# Design review: an antibody Fv against a DUF721 domain-containing protein

The starting design is an antibody Fv, with heavy (HC) and light (LC) variable domains, modelled against a DUF721 domain-containing protein from Bacteroidota. Numbering is sequential along each chain.

Target: MRKSNEQSLGEVIQQFIKAYKIEDKITEVQINSAWGKVMGAQIQSFTEKIVFKDKVLTVYLRSAPLREELSMARTKIIEKLNEEVKKKAVKELVFK

Starting design: VH: QVQLQQPGAELVKPGTSMKLSCKASGYTFPDALMHWVKQRPGQGLEWIGMIVPDSGKTKYNENFKSKATLTVDKSSSTAYMQFSSLTSEDSAVYYCVREDIDFGEFLYSSFYWGQGTTLTVSS VL: DIVLTQSPASLAVSLGQRATISCRASESVDVLGVDLLHWYQQKPGQPPKLLIFRASSLESGIPVRFSGSGSRTDFTLTINPVEADDVATYYCHQTHQFPDTFGSGTKLEIK

Predicted starting complex, target first:
């Protein structure tokens, strides 16, 4: 007969956490795609893997000279990545 | 001096598979990317894919994923493209293309093309 | 996929005049200010020959009468002055995004 419109505080918190986890996964996928689009095919070919966690993007590169070149452009790369995904997703960029 | 040696012509029957070769010399083979490009008579250029010789990583044009497999043999400095089940649509000139990258000059790329292999698929 | 639209499809130019070939990309081809757009000349029975790389850089051994200009999505190959040896088909090529793509070509003839 009556639908309960009142959820417990625990239920609301759990729904909120689930929504944030889904949003985080969507952002992670967007950042992986943005790396290739922003940096291009050449740099993508030398990218071994990408790890995005807690607003830190870690990029594993096969070339030490490339790591050094890109490290000098971190701020500009972060700006381009966040522009591509249209939100302030990446806060730190680490090359390994 | 850079050289990419490809067989000049290959004649094959439909339904067979084969492997085209591209033997590189005059540079450090693992340090450059190798691309493959198709050109049918009177038509433009189609990128098939590329391979990073050092790691063996590949990237393919979706139109060629089921048709071609790219490999390298680092010990002989040779790149290969293997076809699955050839048809007359595969008759074309196939180029291997070396992409030279120098990260000391940011995003420097220079391209050296082999002479091409003319593949004829005929019954 | 980045589509490269070349114009014109064919071009007839008098010896000693200027030839201008356009290439428009459906998306920007720049990485941090470097445009990954290249120009080739192809004569019958030969592989494409690189003329210009990164939009405006002249390949070693190519005459200075070939030049490239433009950025991001709009690019131009200029041949000035045109010589008889320039009869060929010209292609633009982008290496910014996989798959690499080429323009459909511009056939240059002497009128």
């Amino acid at each position: 007969m009556r639908k309960s419109n009142e959820q417990s505080l625990g239920e609301v918190i759990q729904q909120f956490i689930k929504a944030y986890k889904i949003e985080d996964k969507i952002t992670e996928v967007q950042i992986n795609s943005a790396w290739g689009k922003v940096m291009g095919a050449q740099i993508q070919s030398f990218t071994e893997k990408i790890v995005f966690k807690d607003k830190v993007l870690t990029v594993y590169l096969r070339s030490a000279p490339l790591r050094e070149e890109l490290s000098m452009a971190r701020t500009k790369i972060i700006e381009k990545l966040n522009e591509e995904v249209k939100k302030k997703a990446v806060k730190e960029l680490v090359f390994k | 001096q850079v050289q990419l040696q490809q067989p000049g012509a290959e004649l094959v029957k439909p339904g067979t598979s084969m492997k085209l070769s591209c033997k590189a010399s005059g540079y450090t083979f693992p340090d450059a990317l190798m691309h493959w490009v198709k050109q049918r008579p009177g038509q433009g250029l189609e990128w098939i894919g590329m391979i990073v010789p050092d790691s063996g990583k590949t990237k393919y044009n979706e139109n060629f994923k089921s048709k071609a497999t790219l490999t390298v043999d680092k010990s002989s400095s040779t790149a290969y493209m293997q076809f699955s089940s050839l048809t007359s649509e595969d008759s074309a000139v196939y180029y291997c293309v070396r992409e030279d990258i120098d990260f000391g000059e940011f995003l420097y790329s220079s391209f050296y093309w082999g002479q091409g292999t003319t593949l004829t698929v005929s019954s | 996929d980045i589509v490269l639209t070349q114009s014109p499809a064919s071009l007839a130019v008098s010896l000693g005049q200027r030839a201008t070939i356009s290439c428009r990309a459906s998306e920007s081809v720049d990485v941090l200010g470097v445009d990954l757009l290249h120009w080739y000349q192809q004569k019958p029975g030969q592989p494409p020959k690189l003329l210009i790389f990164r939009a405006s850089s002249l390949e070693s051994g190519i005459p200075v009468r070939f030049s490239g200009s433009g950025s991001r999505t709009d690019f131009t190959l200029t041949i000035n002055p045109v010589e008889a040896d320039d009869v060929a088909t010209y292609y633009c090529h982008q290496t910014h995004q996989f798959p690499d793509t080429f323009g459909s070509g511009t056939k240059l003839e002497i009128k």

The Fv sits across a largely helical surface. HC Leu33, Ile101 and Phe103 gather around target Phe46, HC Glu99 and Ser109 hydrogen-bond to target Gln42, and HC Asp54 forms a salt bridge with target Arg62. LC Leu32 rests against target Lys76 and Ile77, while LC His96 and Gln97 bond to the target backbone around Lys37.

All structures and outcomes here are computed predictions, not laboratory measurements. Each trial is compared with the parent sequence, the best design up to that point.

## Trial 1: HC L107G

Here HC L107G keeps predicted binding steady. Removing this CDR-H3 side chain gives up contact with target Ile43, leaving only a brush with Gln42. HC Phe106 moves against Ile43 and HC Lys57 gains a bond to the target's Gln44 backbone, which may compensate. Leucine stays.

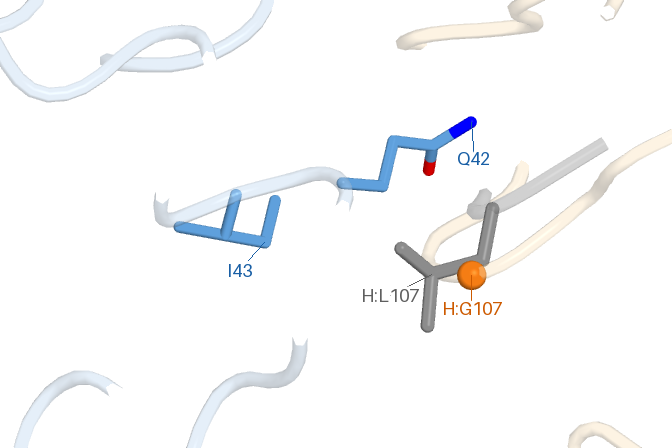
HC L107G beside target Gln42 and Ile43, with the old side chain gray, the new one orange and target residues blue. Here and below, any dashes link polar atoms that lie close in one sampled model; a bond that most other predictions lack is treated as absent in the text.

## Trial 2: HC D54F, F103V and S109R

In silico, this variant's affinity declines. The swaps remove the charge paired with target Arg62, shrink the ring touching target Phe46, Ser63, Pro65 and Leu66, and replace a small partner of target Gln42 with a bulky cation. The model cannot place the variant reliably, and no single swap can be blamed. None is kept.

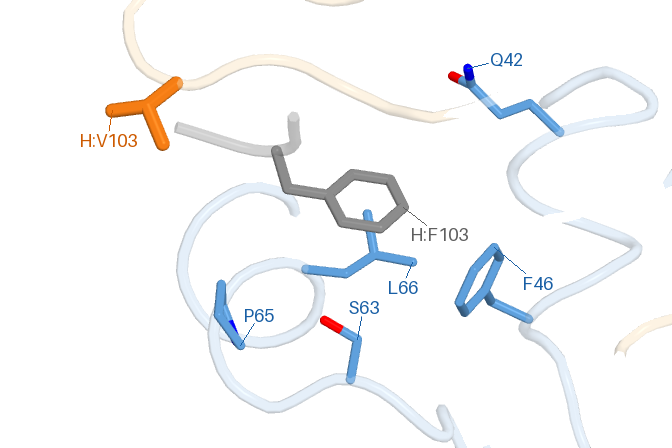
HC F103V, laid onto the parent's pose, near target Phe46, Pro65 and Leu66.

## Trial 3: LC L32R

With LC L32R, the binder is predicted to fall far below the parent sequence, which stands. In CDR-L1, leucine lies against target Lys76 and Ile77; with arginine, no dependable pose emerges. A positive charge probably suits neither the greasy Ile77 nor the nearby target Lys76 and Lys80.

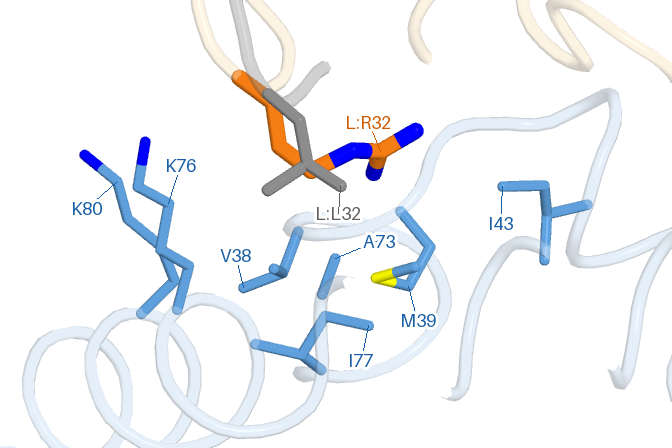
LC L32R near target Met39, Lys76, Ile77 and Lys80.

## Trial 4: HC Y108A

On this prediction, HC Y108A would make binding no different. The CDR-H3 tyrosine only grazes target Gln42 and alanine makes no lasting contact, so the ring seems to add little to the interface. The parent sequence is unchanged.

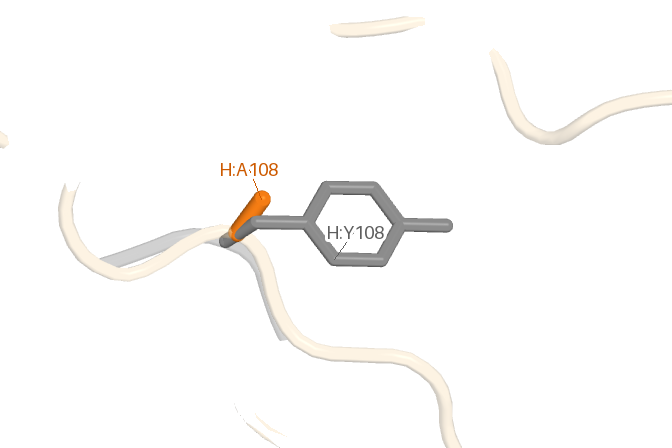
HC Y108A, with no target residue close enough to draw.

## Trial 5: LC H96K

As a result of LC H96K, predicted affinity rises. Lysine keeps the CDR-L3 histidine's hydrogen bonds to the backbone of target Lys37 and Ala41 and adds contact with Gly40, although LC Gln97 loses its bonds to target Gly36 and Lys37. A flexible, positive side chain may suit the backbone carbonyls where this target helix ends. The swap enters the parent sequence.

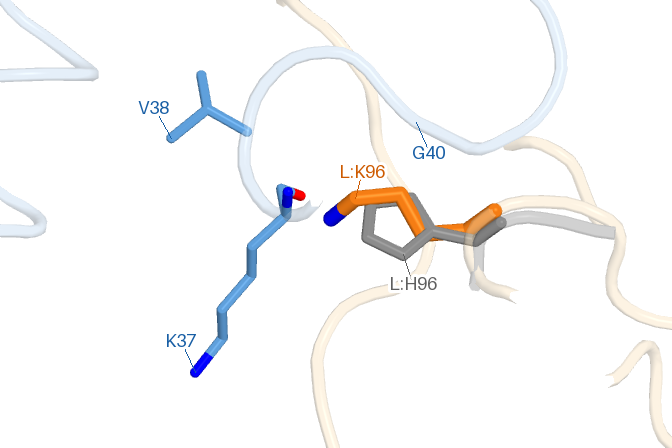
LC H96K beside target Lys37, Val38 and Gly40.

## Trial 6: LC K96E

Here LC K96E sharply lowers predicted binding. The model no longer settles on a pose, so lysine's contacts with target Lys37, Gly40 and Ala41 have no counterpart to inspect. A carboxylate cannot donate hydrogen bonds and would plausibly be repelled by carbonyl oxygens. Lysine stays.

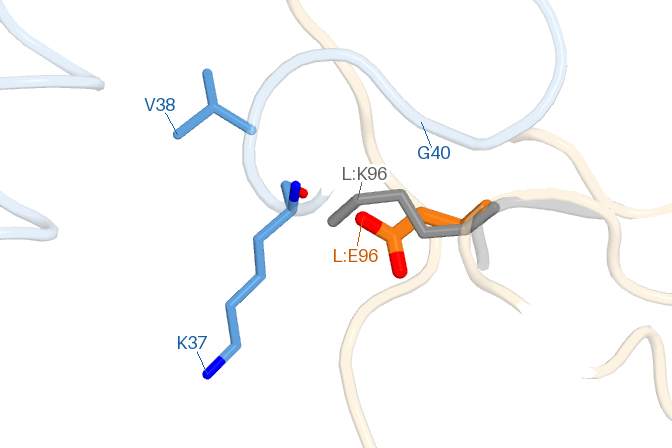
LC K96E beside target Lys37, Val38 and Gly40.

## Trial 7: HC S55Q, HC F103L and LC L32I

In silico, affinity drops relative to the parent sequence. HC Gln55 in CDR-H2, like the serine, only skims target Arg62. LC Ile32 keeps target Met39, Lys76 and Ile77 and adds Lys80. HC Leu103 holds target Pro65 and Leu66 but loses Gln42, Phe46 and Ser63. That smaller footprint is the likeliest cause, though it is not isolated. All are dropped.

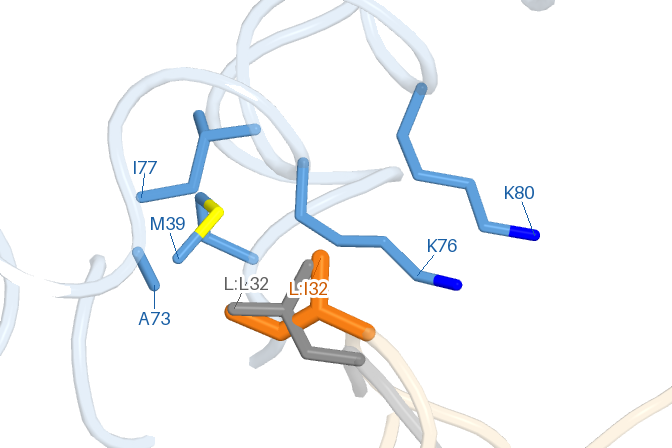
LC L32I near target Met39, Lys76, Ile77 and Lys80.

## Trial 8: LC K96Q

The LC K96Q binder is expected to underperform the parent sequence, so lysine remains. Glutamine preserves the bonds to the backbone of target Lys37 and Ala41 but loses Gly40. With neutral glutamine behind lysine and acidic glutamate far behind, charge appears to matter beyond hydrogen bonding alone.

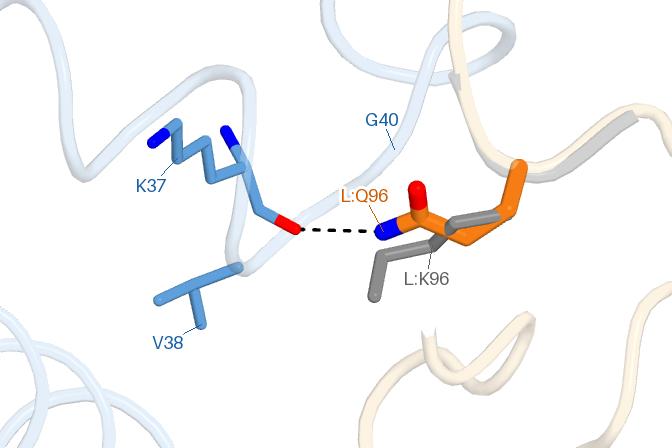
LC K96Q beside target Lys37, Val38 and Gly40.

## Trial 9: HC G104A, HC F106D and LC F98L

On this prediction, these swaps would leave binding about the same. HC Ala104 remains marginal to target Glu69, and LC Leu98 covers target Ala41 as phenylalanine does. HC Asp106 trades contact with target Glu69 and Leu70 for a like charge near Glu69. HC Ile101 also loses target Phe46, and LC Lys96 loses Gly40. The contacts do not explain why this costs so little. Nothing carries forward.

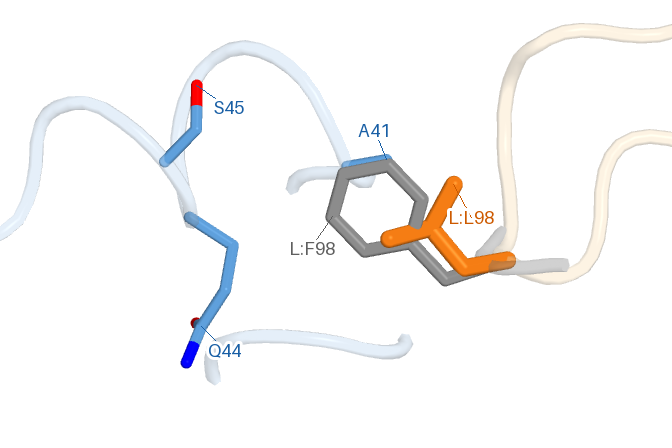
LC F98L near target Ala41, Gln44 and Ser45.

## Trial 10: HC F103W, HC G104R and LC L32F

With these swaps, predicted affinity is gained, and all enter the parent sequence. HC Trp103 keeps target Gln42, Phe46, Pro65 and Leu66, exchanging Ser63 for Ile43. LC Phe32 adds target Lys80 to Met39, Lys76 and Ile77, while HC Arg104 finds no stable partner. HC Asp31 and Val52 now meet target Phe46, and Asp31 bonds to target Ser63. Larger rings may fill these patches better, but this trial cannot divide the credit.

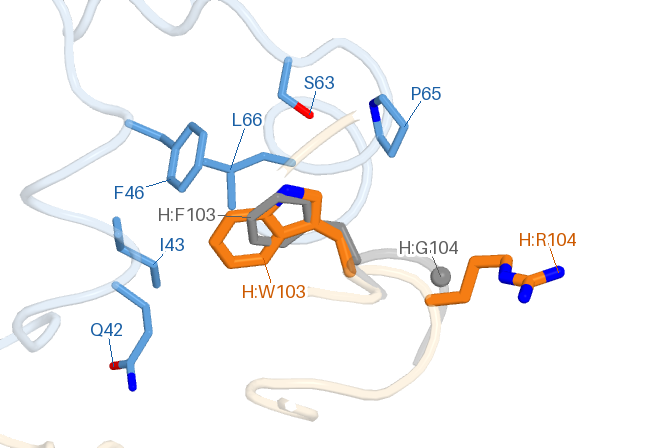
HC F103W and G104R, with target Gln42, Ile43, Phe46, Pro65 and Leu66.

## Trial 11: HC L33I, D54T and F106Y

Here the swaps hold predicted binding level and are not adopted. HC Ile33 in CDR-H1 keeps target Phe46 and adds Ser45. HC Thr54 gives up the salt bridge to target Arg62, HC Tyr106 leaves target Ile43 and Glu69, and HC Ile101 loses Phe46. New contacts from HC Met50 to target Ser45 and HC Ser55 to Arg62 may offset this. The salt bridge looks dispensable in this combination.

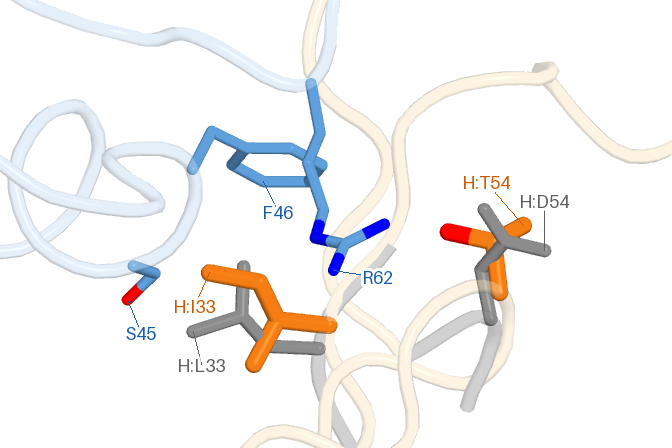
HC L33I and D54T near target Ser45, Phe46 and Arg62.

## Trial 12: HC W103F

In silico, the HC W103F variant's affinity falls far below the parent's. Phenylalanine still touches target Gln42, Phe46, Pro65 and Leu66 but misses Ile43, and the contacts HC Asp31 and Val52 gained in trial 10 vanish. This lone reversal shows that tryptophan matters in this background, perhaps because its larger ring also seats the neighboring loops. Tryptophan stays.

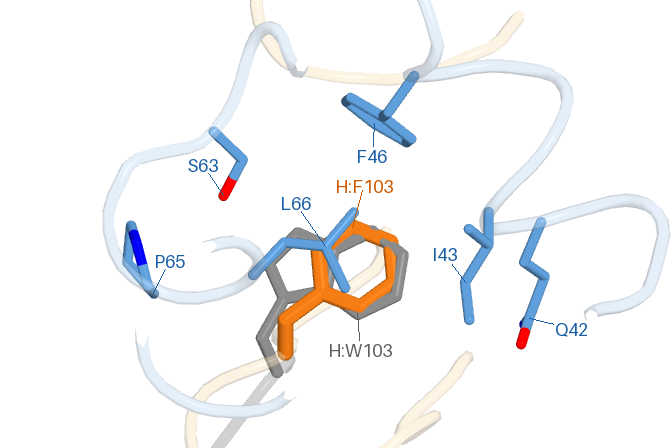
HC W103F among target Gln42, Ile43, Phe46, Pro65 and Leu66.

## Trial 13: HC D31S

The HC D31S binder is predicted to perform like the parent sequence, which keeps aspartate. Serine in CDR-H1 still touches target Phe46 but drops the hydrogen bond to Ser63. HC Ser55 gains target Arg62 as HC Ile101 loses Phe46. The Ser63 bond appears optional.

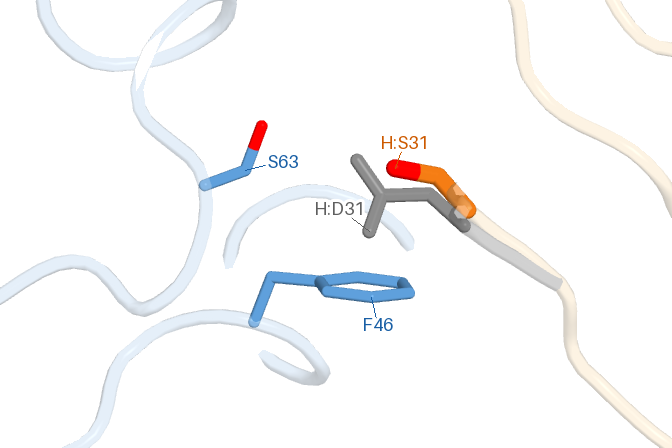
HC D31S beside target Phe46 and Ser63.

## Trial 14: HC D31E, V52A and D54E

On this prediction, these swaps would make binding much weaker, and they are discarded. HC Glu31 loses target Ser63 and nearly leaves Phe46. HC Ala52 gives up valine's close fit against target Ser45 and Phe46, and HC Glu54 touches target Arg62 without a salt bridge. HC Lys57 also lets go of target Gln44 and Ser45, while LC Phe98 gains Gln44. Since trials 11 and 13 tolerate losing the aspartates' bonds, looser packing around Phe46 is a plausible, unisolated cause.

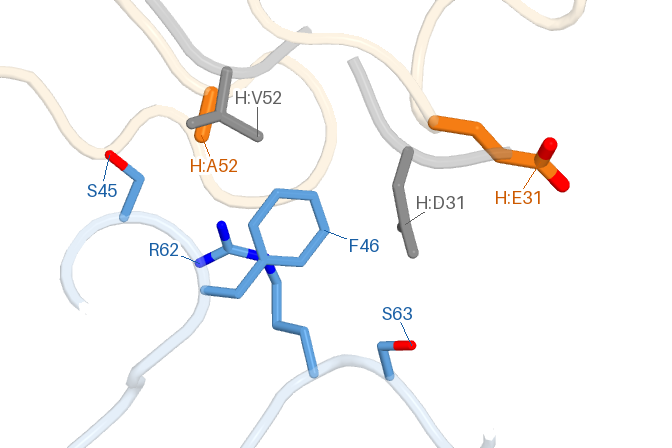
HC V52A and D31E near target Ser45, Phe46, Arg62 and Ser63.

## Trial 15: LC Q97L

As a result of LC Q97L, predicted affinity increases, and leucine joins the parent sequence. This CDR-L3 glutamine, having lost its backbone bonds in trial 5, only brushes target Ala41. Leucine lies against target Lys37, probably along its hydrocarbon stem. HC Ser55 also gains contact with target Arg62.

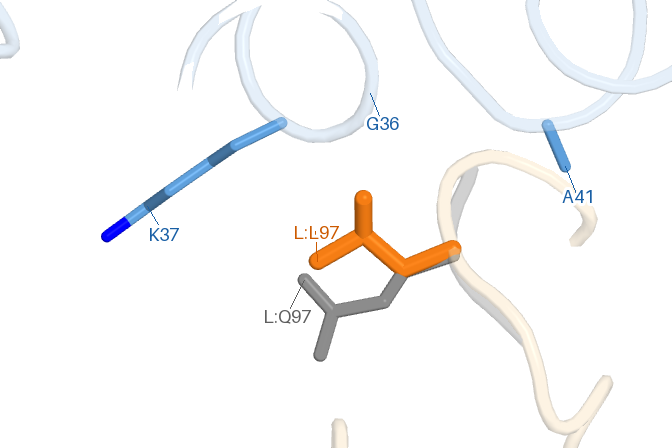
LC Q97L near target Gly36, Lys37 and Ala41.

## Trial 16: HC D31Y

Here HC D31Y leaves predicted binding about where it is. Tyrosine keeps target Phe46 and replaces the Ser63 hydrogen bond with packing against Ser63 and Pro65, while LC Phe32 gains target Val38. The exchange seems even, and aspartate stays.

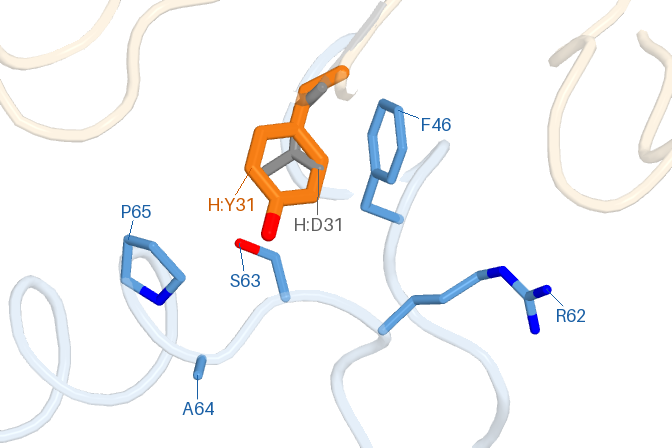
HC D31Y near target Phe46, Ser63 and Pro65.

## The final design

The best design is the trial 15 variant, carrying HC F103W and G104R with LC L32F, H96K and Q97L. It is predicted to bind far better than the start, with a confidently modelled interface.

Final design: VH: QVQLQQPGAELVKPGTSMKLSCKASGYTFPDALMHWVKQRPGQGLEWIGMIVPDSGKTKYNENFKSKATLTVDKSSSTAYMQFSSLTSEDSAVYYCVREDIDWREFLYSSFYWGQGTTLTVSS VL: DIVLTQSPASLAVSLGQRATISCRASESVDVFGVDLLHWYQQKPGQPPKLLIFRASSLESGIPVRFSGSGSRTDFTLTINPVEADDVATYYCHQTKLFPDTFGSGTKLEIK

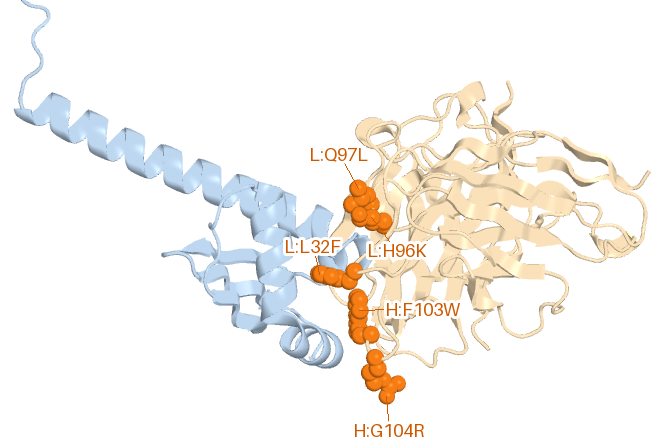
The final complex, with the target pale blue, the binder pale orange and side chains that differ from the start as orange spheres.

## What this target wants

The predictions favor tryptophan at HC 103, spanning target Gln42, Ile43, Phe46, Pro65 and Leu66 and, in the final model, bonding to Ser63. HC Leu33 and Val52 complete the nonpolar cover of Phe46. They also favor lysine at LC 96 by the target backbone from Lys37 to Ala41, and leucine at LC 97 against target Lys37. LC 32 appears to need a hydrophobic side chain facing target Met39, Lys76 and Ile77, although phenylalanine's own contribution is not isolated.

HC 107 and 108 tolerate trimming, HC 31 accepts serine or tyrosine, and HC 106 varies without net cost in the combinations tried. The predictions argue against arginine at LC 32, glutamate or glutamine at LC 96, smaller side chains at HC 103 and, less certainly, shrinking HC Val52.